Editing a minibinder against a Flavonifractor plautii dehydratase

The starting design is a 65-residue minibinder that lays one strand and one helix against its target, the (3R)-hydroxymyristoyl-[acyl-carrier-protein] dehydratase of Flavonifractor plautii. All structures and outcomes here are computed, and none comes from an experiment.

Target sequence: MLDILPHREPMLFIDTVSRLVPGEEAVASFRARPELPCFAGHFPGTPVLPGVYTIEAAAQAADILMMTTERYAGKLPLFMGVREATFRRKILPGDTLEIHVSLLEEKTERAIAACRGQVFVEGVLAADLELRLAFR

Starting design: RVVIRIKRENGVLRMYADDIETREEAERVARRMRNFLVNYMRARAEVRIEEDEDGRYIVTARAVR

Predicted structure:
């Protein structure tokens, strides 16, 4: 299930945020632990991180980016979708995703934002995403 | 421009920011950390503002069960 619910402990994928400038940019990490249940079924003999996990990790990084600003205090993020997603390489068990998120566009009075998410593994771009969020 | 870092250490989510010039800015950062931990993470937050030997501020926060 794609995790778009309000985050209860311990549903957070993100392991660290090494750099966060609220509402501007952030660099986060998520280790695709070999123990993740998805690897048994996706795919037997050839485990690969499902793209929805990559999208969820990037969405959480975008949530962190925007929810640390004062303008959305008291609101919760709603994941409105992915406008564009490019997956350039497989992400394997044990890989660490380095996730760069940045604010592309914001309509503050409507509490809507678009964020770019770029996911790197060992310095190589693995995914490039445009995420849409609303704050309620 | 204040930079925040976040780490999970021994199961505890912690937030850090340092090299903050004024108390006013430190208090703003503390509010951002508290709002994030309380509203987004649905946790209780312990937030501290400390002053280093150079008179600059350090803000730390942790999620409390």
């Amino acid at each position: 299930m794609l995790d778009i619910l309000p985050h209860r402990e311990p549903m957070l994928f993100i392991d660290t945020v090494s750099r966060l400038v609220p509402g501007e940019e952030a660099v986060a990490s998520f280790r695709a632990r070999p123990e993740l249940p998805c690897f048994a079924g996706h795919f037997p003999g050839t485990p690969v991180l499902p793209g929805v996990y990559t999208i969820e990790a990037a969405a959480q990084a975008a949530d962190i980016l925007m929810m640390t600003t004062e303008r959305y205090a008291g609101k919760l993020p709603l994941f409105m979708g992915v406008r564009e997603a490019t997956f350039r390489r497989k992400i394997l068990p044990g890989d660490t995703l380095e996730i760069h998120v940045s604010l592309l566009e914001e309509k503050t009075e409507r509490a809507i934002a678009a964020c770019r998410g770029q996911v790197f593994v060992e310095g190589v771009l693995a995914a490039d995403l445009e995420l849409r969020l609303a704050f309620r | 421009r204040v930079v925040i870092r976040i780490k999970r250490e021994n199961g505890v989510l912690r937030m850090y920011a340092d090299d903050i010039e004024t108390r006013e800015e430190a208090e703003r950062v503390a509010r951002r950390m508290r709002n994030f931990l309380v509203n987004y993470m649905r946790a209780r937050a312990e937030v501290r503002i400390e002053e280093d030997e150079d008179g600059r501020y350090i803000v730390t926060a942790r999620a409390v069960r």

The binder's first strand pairs with the target through backbone hydrogen bonds, from binder I4, I6 and R8 to target L20, V17 and D15. Just before this strand, binder R1 forms salt bridges with target E24 and E25. On the binder's first helix, R31 pairs with target E70, R32 lies against target P22 and T68, F36 covers target I64, M67 and T68, and Y40 hydrogen-bonds to target D63.

1. The predicted verdict on R1L is reduced binding. Leucine keeps the contact with target V21 and removes a positive charge near target R19, but it gives up both salt bridges. The backbone bond from binder R8 to target D15 also goes. Pairing with the glutamates probably gains more than the nearby like charge costs.

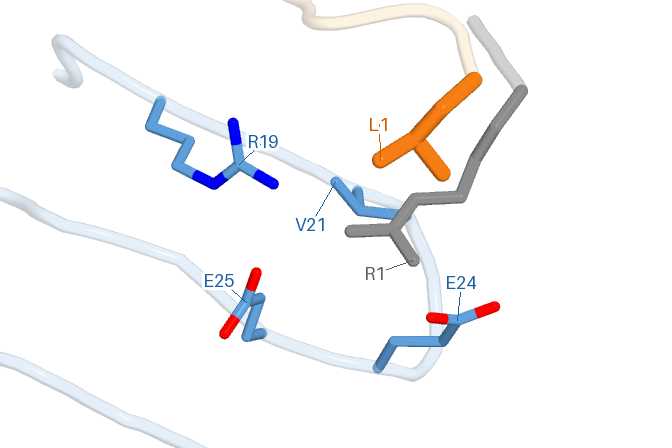
R1L beside target R19, V21, E24 and E25, with the old side chain gray, the new one orange and target residues blue. These views use one predicted model apiece and draw its polar contacts as dashes; some don't hold up in repeat predictions, and the text doesn't count them.

2. R32I/F36K is expected to render the binder far less potent at binding the target. These helix positions normally cover target P22, I64, M67 and T68, and the variant cannot be placed reliably. A charged lysine plausibly suits this largely nonpolar patch poorly, though either edit could be responsible.

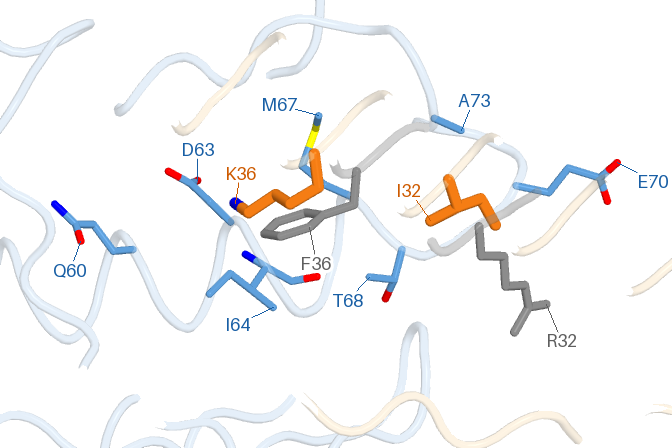
R32I/F36K with target residues including I64, M67, T68 and E70.

3. Under the N39V/M41V variant, interaction with the target should be essentially unaffected. On the helix, valine 39 rests against target M67, G74 and L76, where asparagine only grazes the surface, and binder N35 gains hydrogen bonds to the target backbone. In the following loop, valine 41 loses methionine's contact with target L12. Gain and loss may cancel, and the pair is not kept.

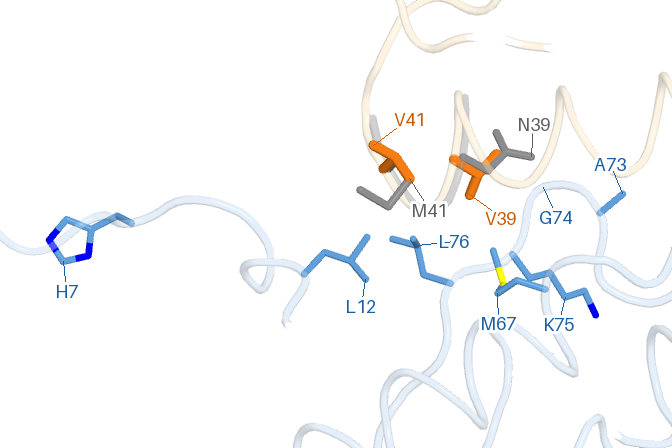
N39V/M41V with target residues including L12, M67, G74 and L76.

4. Adding R14Y to the binder should make binding little different. Neither side chain at this second-strand position holds a contact with the target, which likely explains the indifference. Binder N35 picks up contacts with target A73 and G74 without evident benefit, and the starting design stays.

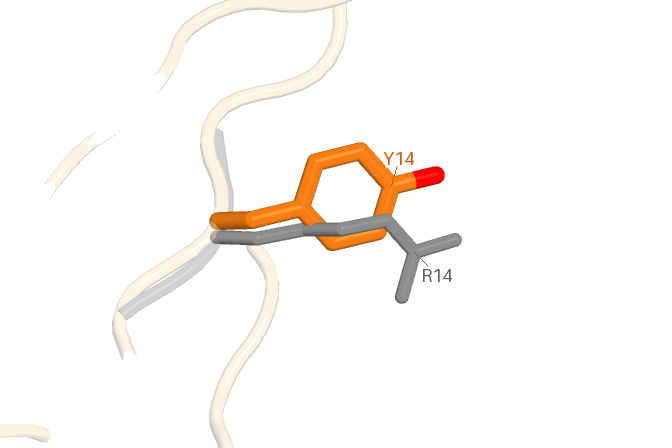
R14Y, with no target residue near enough to draw.

5. The computed verdict on R1Y/I4V is greatly reduced binding. No dependable bound arrangement emerges, so only the old contacts offer clues. Tyrosine cannot replace arginine's salt bridges, and valine offers one carbon fewer where the strand meets target L20 and P22. Either loss, or both, may loosen this end of the binder.

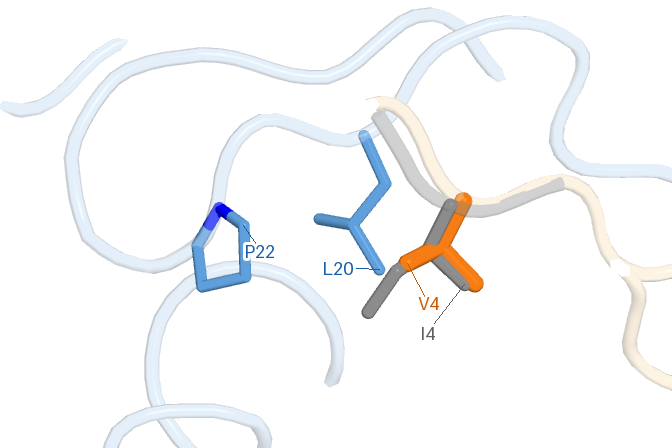
I4V beside target L20 and P22.

6. V3K is predicted to render the binder less potent at binding the target. Valine, just ahead of the first strand, lies against target R19, whereas lysine brings a positive charge up to that arginine. Repulsion is the likely cost. Binder I4 also loses target P22, and new contacts with target L12 and M67 do not compensate.

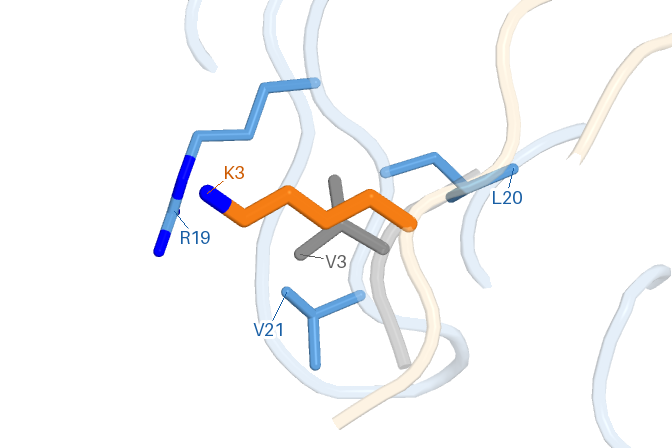
V3K beside target R19, L20 and V21.

7. Under the K7S variant, interaction with the target is predicted to be favoured. On the first strand, lysine only brushes target D15, and serine only brushes D15 and T16. Binder R8 loses its backbone bond to target D15, and binder Y40 its contact with target M67, so the contacts do not explain the gain. This becomes the best design so far.

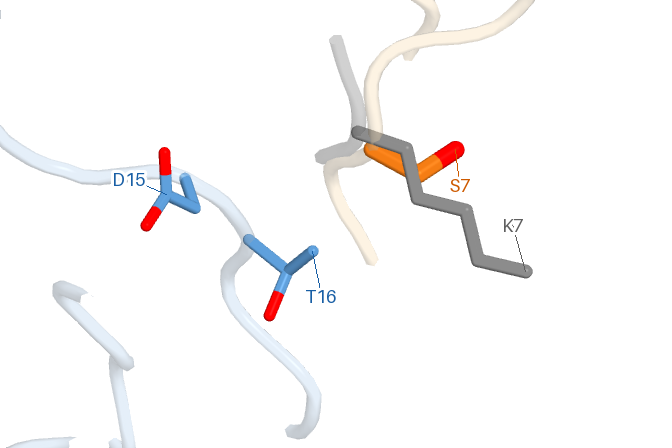
K7S beside target D15 and T16.

8. Adding R8W/Y40R to the best design so far should make binding much weaker. Beforehand, binder R8 hydrogen-bonds to the backbone of target I14, while binder Y40 bonds to target D63 and rests on P77. Afterwards, the binder's placement is uncertain. Arginine could in principle pair with an aspartate, but may be a poor substitute for the ring; the bulky tryptophan could equally be at fault.

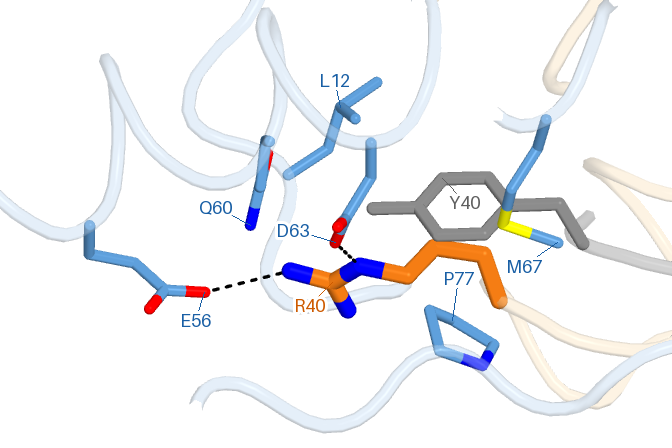
Y40R with target residues including D63, M67 and P77.

9. The modelled verdict on F36H is sharply reduced binding. Phenylalanine sits on target I64 and T68, and with histidine no convincing complex forms. The patch seems to need a hydrophobic partner, which a smaller, polar ring does not supply. This single edit also suggests that losing binder F36 could suffice to explain round 2.

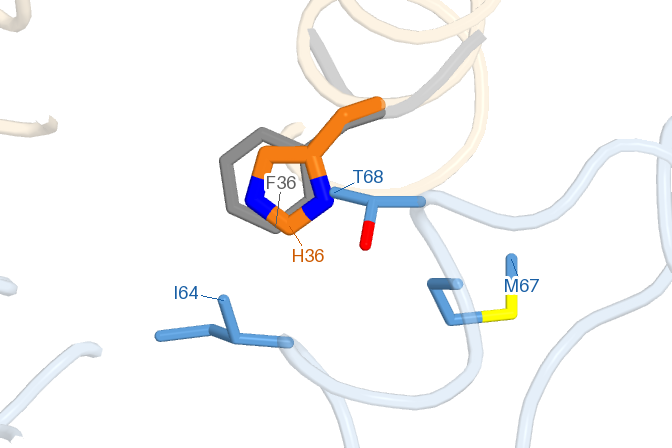
F36H laid onto the earlier design's pose, beside target I64, M67 and T68.

10. V2T/N39G is expected to render the binder more potent at binding the target. Both positions remain marginal to the interface, position 2 near target L20 to P22 and position 39 near target L76. Elsewhere, binder R8 now hydrogen-bonds to the backbone of target M11, binder L13 and F36 gather against that methionine, and binder M41 leaves target L12. This regrouping may explain the gain, but neither edit can be credited alone. Both are carried forward.

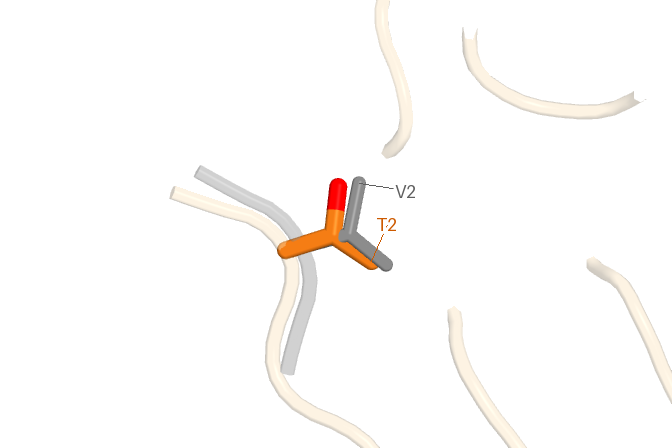
V2T, with no target residue within drawing range.

11. Under the M41V variant, interaction with the target should be favoured. Methionine in this loop touches target P10 and M11, whereas valine scarcely reaches P10, so added contact is not the explanation. The same edit belongs to a neutral pair in round 3, suggesting that its effect depends on its neighbours or is masked there by N39V. M41V is kept.

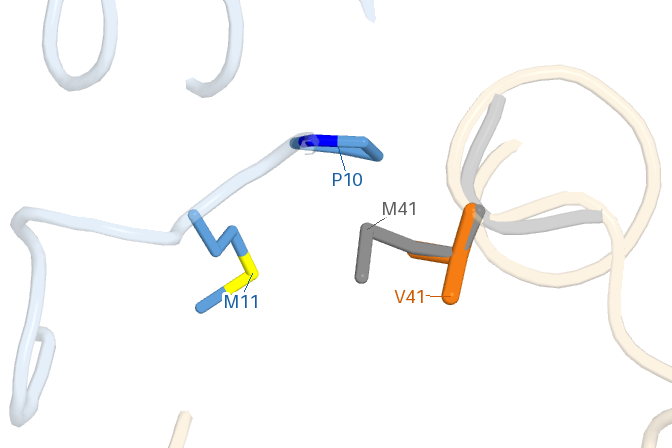
M41V beside target P10 and M11.

12. Adding R1K/V29T to the binder should make binding tighter. Lysine preserves arginine's contact with target V21 and its salt bridge to target E24, while helix position 29 has no lasting target contact before or after. The unchanged contacts reveal neither the cause nor which edit matters. Both join the best design so far.

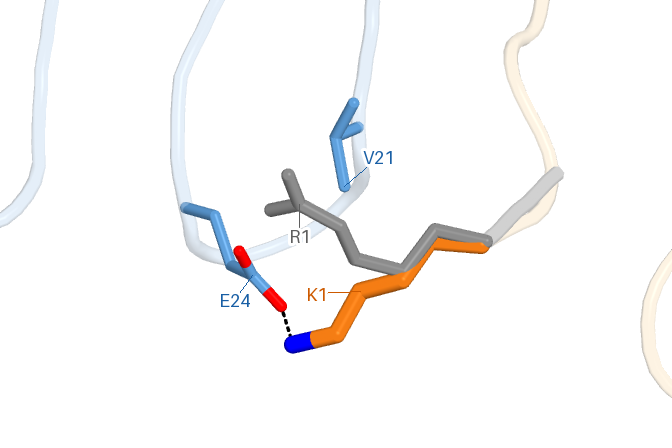
R1K beside target V21 and E24.

13. The predicted verdict on R8M/Y40V is greatly reduced binding. Binder R8 bonds to the backbone of target M11, and binder Y40 spans target P10, D63, M67 and P77; without them, the binder has no well-defined seat. Neither new side chain can donate a hydrogen bond, and valine lacks tyrosine's reach. As in round 8, both positions change together, so the blame cannot be divided.

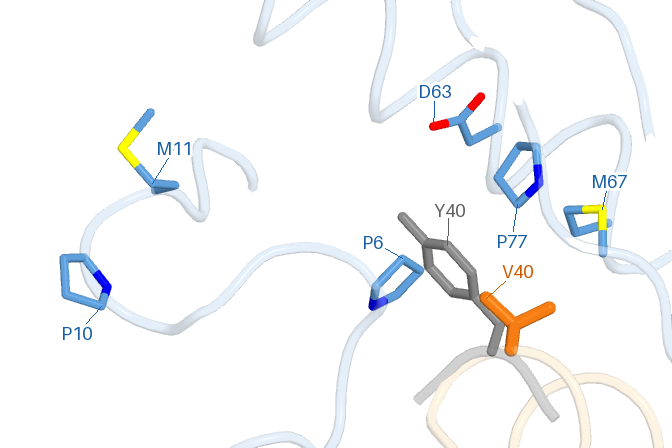
Y40V with target residues including P10, D63, M67 and P77.

14. K1E/I4L is computed to render the binder less potent at binding the target. Leucine retains the backbone bond to target L20 and the contacts with L20 and P22. Glutamate, however, turns the salt bridge with target E24 into a meeting of like charges. That reversal is the likelier cause, in keeping with round 1, though it is not isolated.

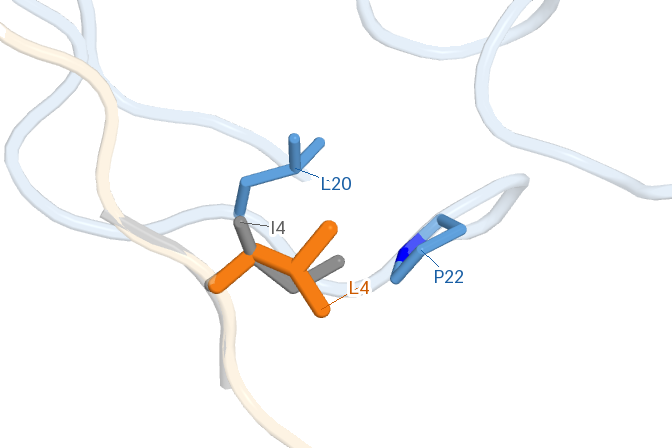
I4L beside target L20 and P22.

15. Under the S7N variant, interaction with the target is expected to be about the same. Serine skims target D15, and asparagine skims D15 and T16. Such light contact probably gives little reason to prefer either small polar residue, and serine stays.

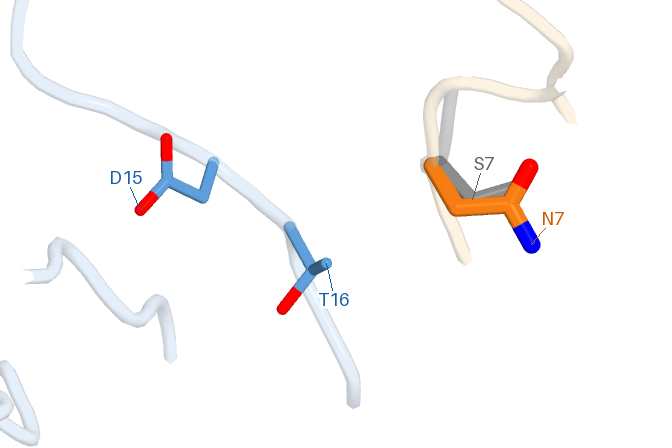
S7N beside target D15 and T16.

16. Adding D19G to the binder should make no appreciable difference to binding. This binder loop position engages the target with neither residue, so removing its charge presumably leaves the interface undisturbed. The edit is not kept.

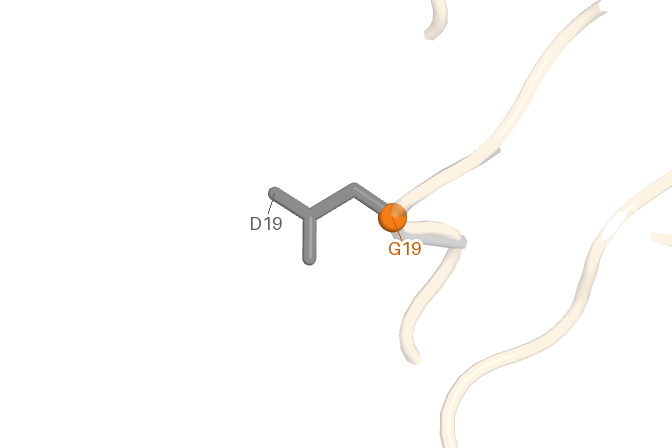
D19G, with no target residue close enough to show.

The best design overall comes from round 12 and carries R1K/V2T/K7S/V29T/N39G/M41V. It is predicted to bind far better than the start, with a confidently modelled interface.

Final design: KTVIRISRENGVLRMYADDIETREEAERTARRMRNFLVGYVRARAEVRIEEDEDGRYIVTARAVR

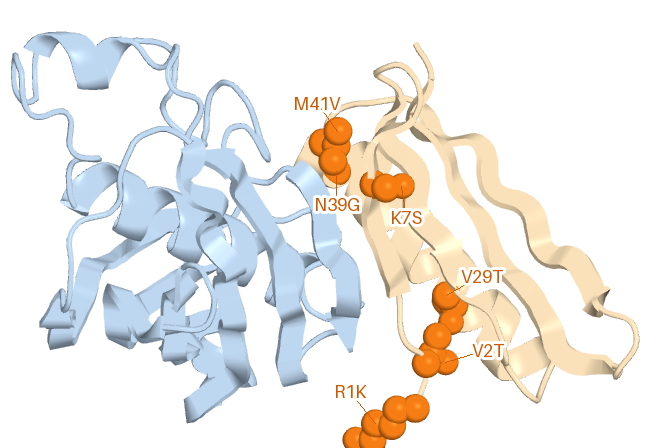
The whole final complex, with the target pale blue, the binder pale orange and side chains that differ from the start as orange spheres.

Against this target, the predictions favour a paired strand beside a helix bearing two aromatic side chains. On the strand, hydrophobic binder I4 and I6 lie against target L20 and V17 and bond to their backbones. On the helix, binder F36 supplies a nonpolar ring for target M11, I64, M67 and T68, while binder Y40 offers both a ring and a hydrogen bond to target D63. Binder R8 and L13 hold target M11, although the importance of R8 and Y40 is shown only jointly. Positive side chains at binder positions 1 and 31 meet target E24 and E70.

The predictions also favour a small polar residue at binder position 7 and, in this background, valine at 41 alongside the T2 and G39 pair. They argue against a polar or charged residue at 36, replacing R8 and Y40 together, a neutral or acidic residue at 1, and a positive charge at 3 beside target R19.